User: An aspartate on a helix of this gammaproteobacterial acyl-CoA thioesterase meets both an arginine and a tyrosine of my nanobody.

Target: MIELEATVEVLVAYHDCDPAGVVWHGNYLRYFDEARCVLLDKINYGYTEMEKAGHVWPVIDANVRYLKAVGFDEKIQVTARLEEYEYRLKLSYQVHNSAGALVTKGMTVQVAVNKETEEMCMGSPRVLFERLGIEYV

Nanobody: QVQLQESGGGLVQAGGSLRLSCAVSGITISNYRMYWYRQAPGKQRELVAIITPGGFTYYADSAKGRFTISRDNTKNTVYLQMDNLKPEDTAVYYCNAKNILGDYWGQGTQVTVSS

Structure prediction before any mutation:
Amino acid sequence: MIELEATVEVLVAYHDCDPAGVVWHGNYLRYFDEARCVLLDKINYGYTEMEKAGHVWPVIDANVRYLKAVGFDEKIQVTARLEEYEYRLKLSYQVHNSAGALVTKGMTVQVAVNKETEEMCMGSPRVLFERLGIEYV
Amino acid sequence: QVQLQESGGGLVQAGGSLRLSCAVSGITISNYRMYWYRQAPGKQRELVAIITPGGFTYYADSAKGRFTISRDNTKNTVYLQMDNLKPEDTAVYYCNAKNILGDYWGQGTQVTVSS
């Protein structure tokens, strides 16, 4: 069983907010992307390493559920967690405010695509299992 | 030509503080994820801290609460403030700049914490 997560902290910028004074809903995907990059860096499998291994990993599904609004100048913590890796790369996300309340959650799914052939990989590449410290089956 | 130059290392007593700097030329650091890594003799290099282009920060468990990563885009320089230093923090500390265009490393600066 692999337990892998990463938490990043950000102070919400004024330009992240919509006219109602709260984070524009689309910016949560940017926050998720930042946390995902750090999670992948922890296993030395960030976007640069993916490219060197001959793959790109487009996001094919994303879901966000907004529970409580977040305003300008609020400090939030964004946690990415690895959920699935064998066939797709599925991550879940939780956003907590400074009071520790869950304010937003989400999910993304990425698929490996061979960079040269442009073919979708039926299962995750061997290199992902290696970076996770798991035997390739 | 891209150059990352670490400075600020040295010998310090346990409980002390050091501030590392990474002066960068040849790239604009605001376009890169900036990392601090460290490597003790006989051990694998380990991630210490990250600051992203968007200003998001991450700290390894061993550094959280004691170390602070920051940057000054006008000086094109990244910092690592290290407080409450322990002998276990003894290592060569490396600065790394990474994005889809490049992956650049400094030469490292030695930090030695005596008990």

What surrounds it?

Reply: That is Asp41, numbering each chain sequentially. The target's Glu34, Val38 and Lys42 form a helical face with it, flanked by a strand carrying Val8 to Val10 and by Tyr47 and Thr48. All structures and outcomes here come from computation, not experiment.

User: Is predicted binding stronger or weaker with P53I+G102N?

Reply: Stronger, so this becomes the parent. Neither position, in CDR2 and CDR3 respectively, contacts the target steadily before or after, and binder Asp103 loses its salt bridge to target Lys52. The contacts don't explain the gain.

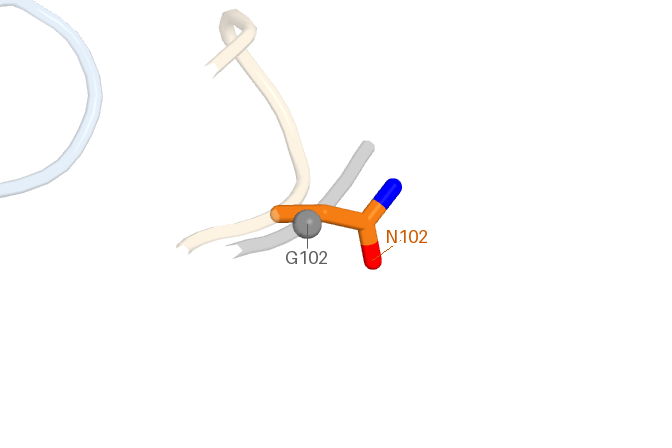
G102N, with no target residue close enough to draw; close-ups show old side chains gray, new ones orange and target residues blue. These views use one predicted model apiece and draw its polar contacts as dashes; the discussion ignores those that don't recur across predictions.

User: What's the predicted effect of I53P+N99T?

Reply: Strongly negative, with no reliable pose. In the parent, CDR3's Asn99 makes a backbone hydrogen bond to target Thr48. Branched threonine might disturb that loop, but the restored proline could also contribute.

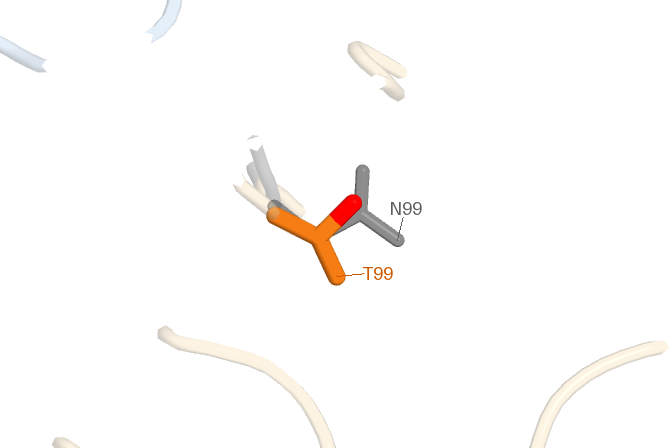
N99T, with no target residue in range.

User: Would ordering G54H+Y58F give me a better binder?

Reply: No, a much worse one is predicted, and its placement is uncertain. In CDR2, Gly54 grazes target Val10 and Glu34, while Tyr58 rests on Val38. Either the added bulk or the lost hydroxyl could be responsible.

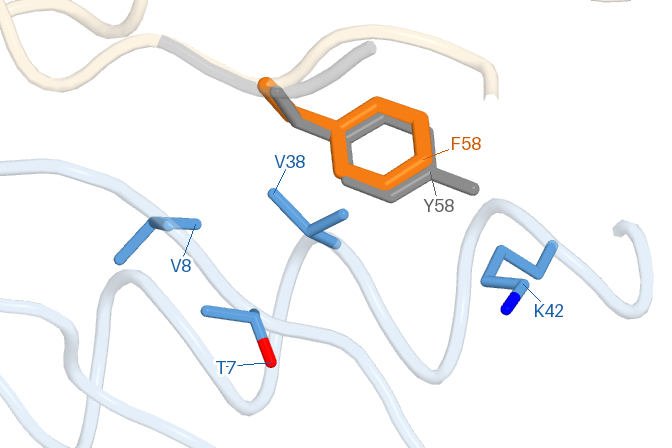
Y58F beside target Val8, Val38 and Lys42.

User: Is the modelled effect of Y35L on affinity positive, negative or null?

Reply: Null, so the parent stays. CDR1's Tyr35 hydrogen-bonds to target Asp41 and packs against it, whereas leucine hardly reaches it. That bond appears dispensable.

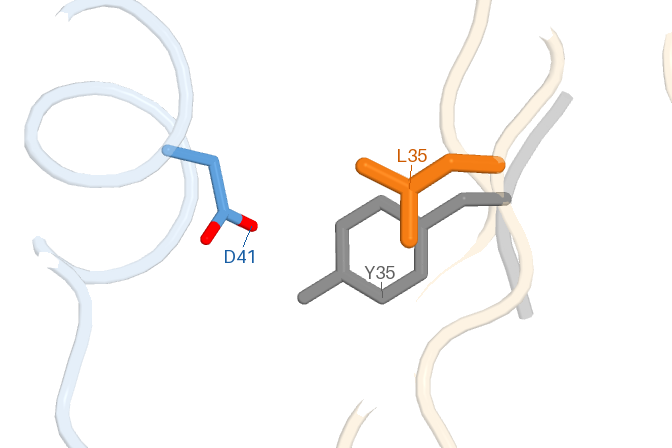
Y35L beside target Asp41.

User: Is R33K+I50Y expected to bind worse than the parent?

Reply: Yes, far worse, with no dependable pose. CDR1's Arg33 has no steady contact in this parent, while CDR2's Ile50 lies against target Val38. Tyrosine may crowd that spot, though neither substitution is isolated.

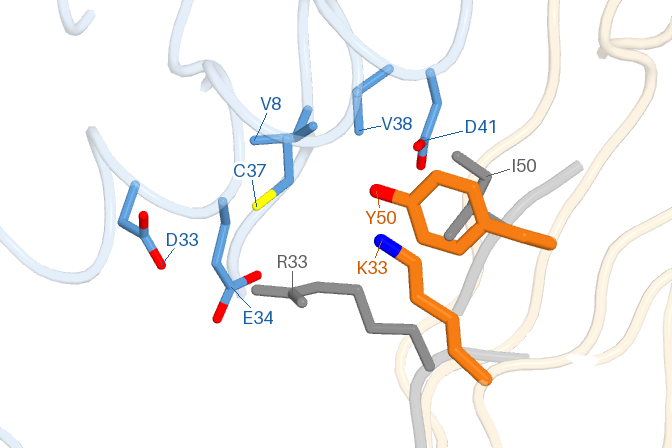
R33K+I50Y near target Glu34, Cys37, Val38 and Asp41.

User: Does F56I improve predicted recognition?

Reply: No, it worsens sharply, and the mutant has no convincing placement. CDR2's Phe56 nestles among target Val8, Val10, Tyr31 and Glu34. Isoleucine is also hydrophobic, so shape may be the problem.

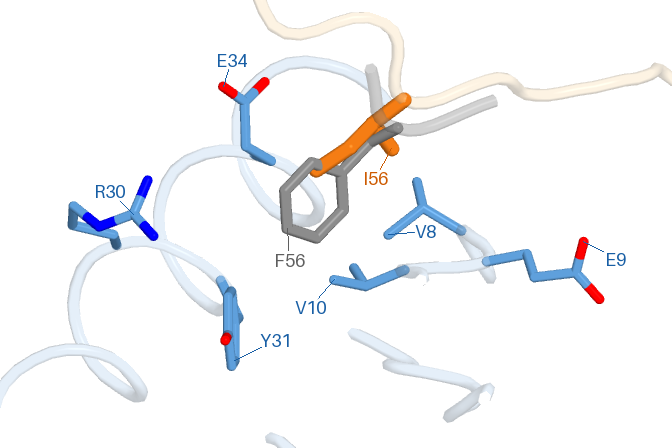
F56I among target Val8, Val10, Tyr31 and Glu34.

User: Stronger or weaker with Y35L+Y58W?

Reply: Stronger, by prediction, and both are kept. Leu35 again only brushes target Asp41, but Trp58 covers Lys42 as well as Val38, and binder Ile50 gains contact with Asp41. Since Y35L alone is neutral, tryptophan probably drives the gain, its broad ring suiting valine and lysine's hydrocarbon stem.

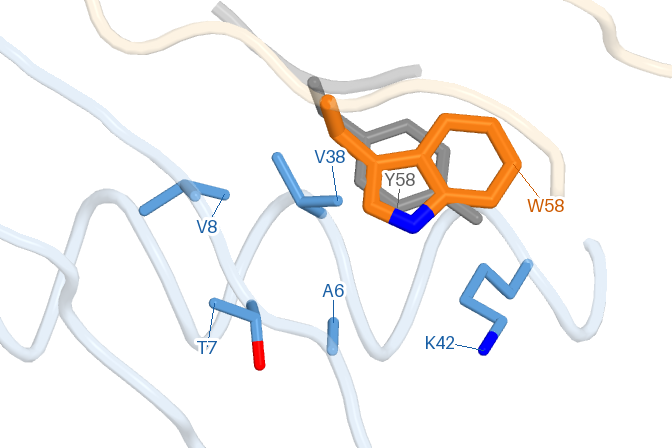
Y58W beside target Val38 and Lys42.

User: What's the computed effect of F56Y+I100L?

Reply: Very negative, leaving no trustworthy pose. The parent's Phe56 fills its hydrophobic niche, and CDR3's Ile100 packs against target Tyr47 with a backbone hydrogen bond to Thr48. Either substitution could upset this.

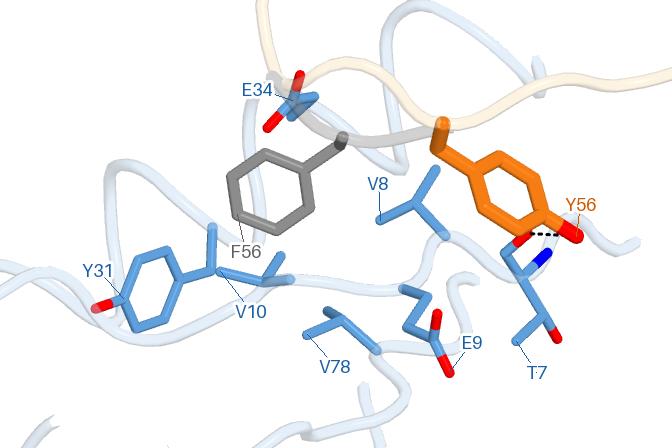
F56Y near target Val8, Val10, Tyr31 and Glu34.

User: Would ordering I100R get me a better binder?

Reply: Yes, a better one is predicted, making it the parent. Arginine keeps the contact with target Tyr47, although binder positions 99 and 100 lose their backbone bonds to Thr48. A positive charge may suit this acidic surface, but no new salt bridge confirms that.

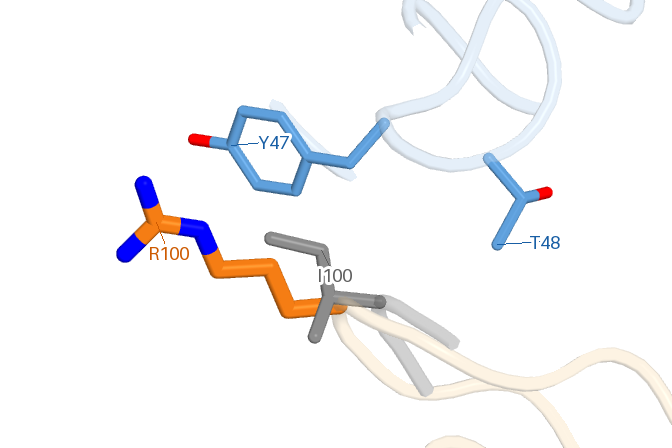
I100R beside target Tyr47 and Thr48.

User: How does R33H affect predicted affinity?

Reply: Very negatively. In this parent, Arg33 lies against target Cys37 and forms a salt bridge with Asp41. Histidine, shorter and mostly uncharged, only skims Cys37, and binder Leu35 and Ile50 lose contact with Asp41 too.

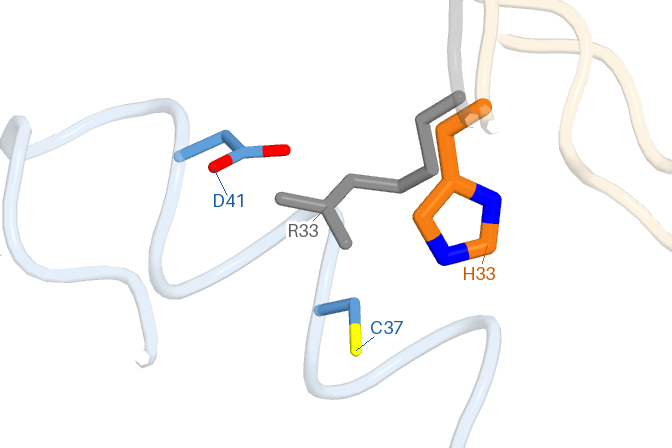
R33H beside target Cys37 and Asp41.

User: Is T52S+F56L a worse binder than the parent?

Reply: Yes, much worse in the prediction, with no credible pose. CDR2's Thr52 hydrogen-bonds to target Glu34. Serine keeps a hydroxyl but drops a methyl, while leucine replaces Phe56's flat ring, so the blame can't be assigned.

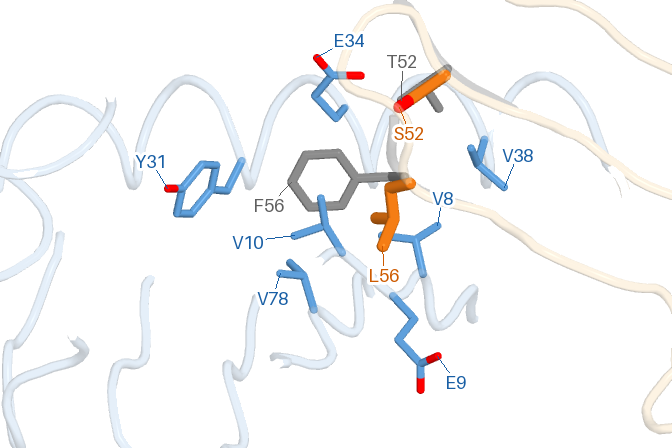
T52S+F56L laid onto the parent's pose, near target Val8, Val10, Tyr31 and Glu34.

User: Does F56Y alone improve recognition?

Reply: No, modelled recognition is far worse. The pose shifts, and tyrosine leaves phenylalanine's niche for target Glu9. Binder Thr52 and Gly54 lose their hydrogen bonds to Glu34, and Thr57 its backbone pairing with Glu9. The niche may have no room for the hydroxyl.

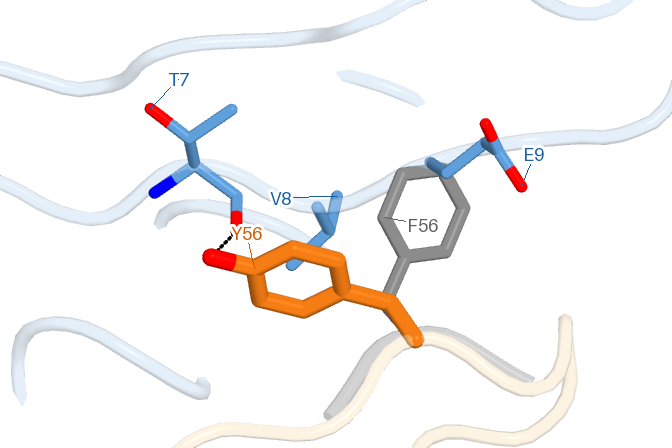
F56Y near target Thr7, Val8 and Glu9, with the parent laid onto the mutant's pose.

User: Is R33S predicted to be stronger or weaker?

Reply: Much weaker. Serine reaches neither target Cys37 nor Asp41. Binder Leu35 and Ile50 also lose Asp41, and framework Leu47 loses Lys42. As with histidine, removing the long cation seems to loosen neighbouring contacts.

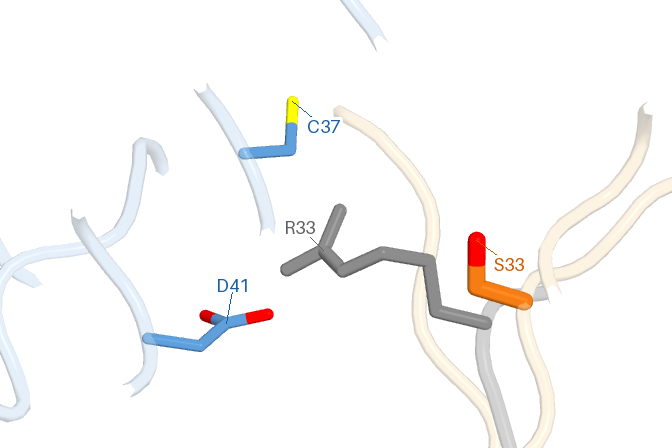
R33S beside target Cys37 and Asp41.

User: What's the predicted effect of F56G+L101S?

Reply: Strongly positive, and this becomes the parent. Glycine gives up the ring's packing, just brushing target Val8 to Val10, and CDR3 position 101 grazes Thr48 before and after. Binder Thr52 gains packing on Glu34, and Lys98 on Asp41. Perhaps glycine lets the loop settle where other replacements fit badly, but neither substitution can be credited alone.

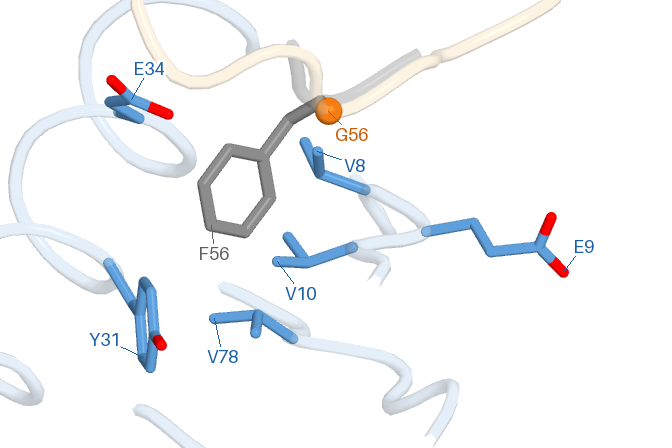
F56G near target Val8, Glu9, Val10, Tyr31 and Glu34.

User: Would ordering G54H alone give me a better binder?

Reply: No, an equivalent one is expected, so Gly54 stays. Histidine keeps the backbone bond to target Glu34 and adds hydrogen bonds and packing with Arg30 and Glu34. Stripping water from those charged groups may offset the new contacts.

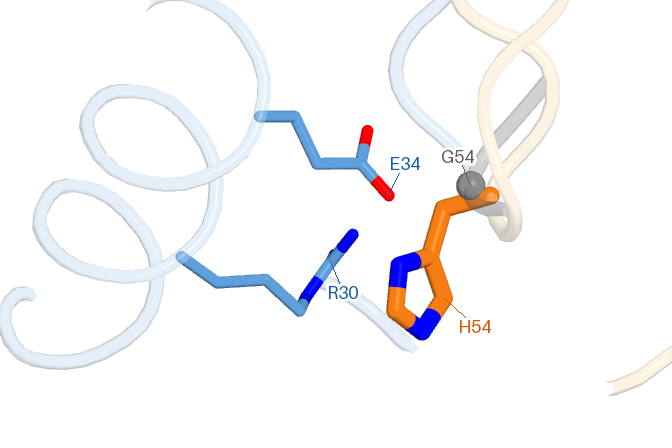
G54H beside target Arg30 and Glu34.

User: Is the effect of L35T+K98S on affinity positive, negative or null?

Reply: Negative, as modelled. Leu35 and CDR3's Lys98 both pack against target Asp41. Their smaller replacements make no steady contact, and binder Ile50 loses Asp41 too, suggesting that enclosing the aspartate helps.

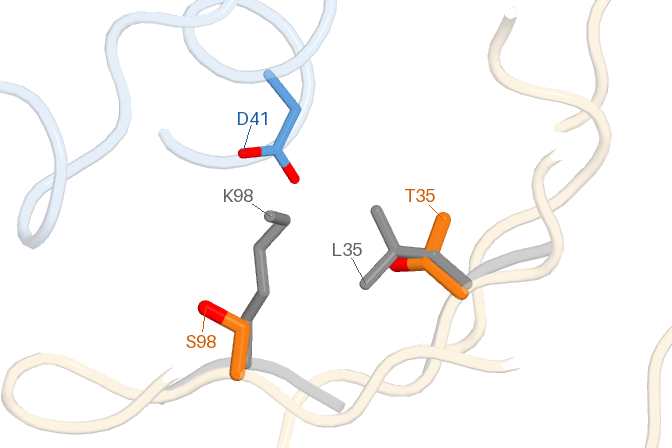
L35T+K98S beside target Asp41.

User: Is T52I+T57Y predicted to bind worse than the parent?

Reply: Yes, far worse. Tyr57 keeps the backbone pairing with target Glu9 and adds a hydrogen bond to it. Ile52 still touches Glu34 but has no hydroxyl to bond with it; binder Gly54 also loses its Glu34 bond, and Ile50 its Asp41 contact. An unsatisfied Glu34 is a plausible cause, though unproven in a double mutant.

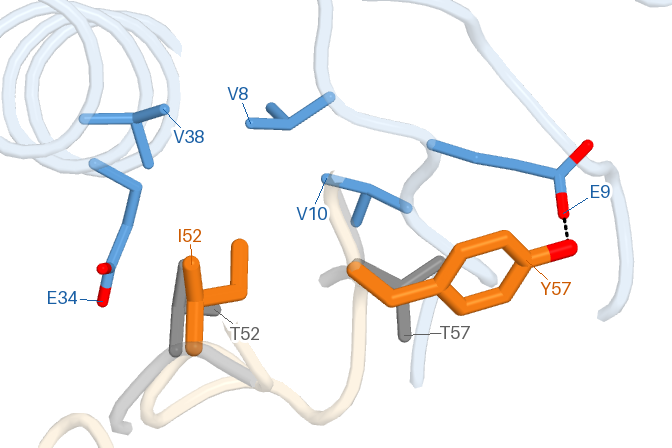
T52I+T57Y near target Glu9 and Glu34.

User: Which design is best, and what does this target want?

Reply: The best carries Y35L+P53I+F56G+Y58W+I100R+L101S+G102N, with a confidently modelled interface and far better predicted binding than the start.

Sequence: QVQLQESGGGLVQAGGSLRLSCAVSGITISNYRMLWYRQAPGKQRELVAIITIGGGTWYADSAKGRFTISRDNTKNTVYLQMDNLKPEDTAVYYCNAKNRSNDYWGQGTQVTVSS

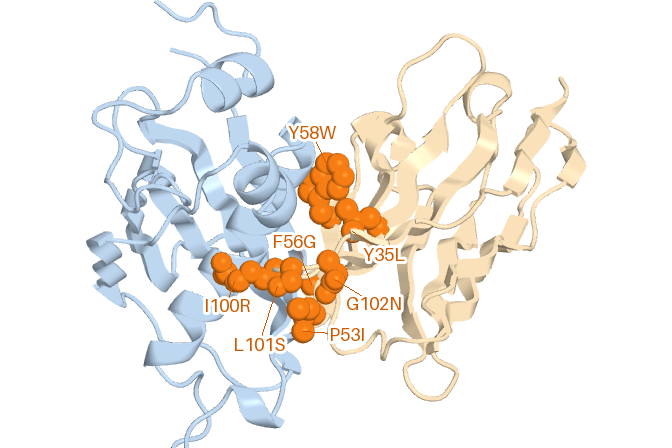
The final complex, target pale blue and binder pale orange, with side chains that differ from the start as orange spheres.

The predictions favor a long cation, binder Arg33, paired with target Asp41, with Leu35, Leu47, Ile50 and Lys98 packed around that aspartate. They favor a broad aromatic, Trp58, over target Val38 and Lys42, and Arg100 against target Tyr47. In CDR2, Thr52's hydroxyl and Gly54's backbone bond to target Glu34, while Thr57's backbone pairs with Glu9.

They disfavor short side chains at binder position 33, shrinking 35 and 98 together, and probably losing the hydroxyl at 52. At 56, avoid isoleucine, tyrosine and possibly leucine; phenylalanine works, and glycine accompanied by Ser101 does best. Extra contacts alone, as with His54, need not improve predicted binding.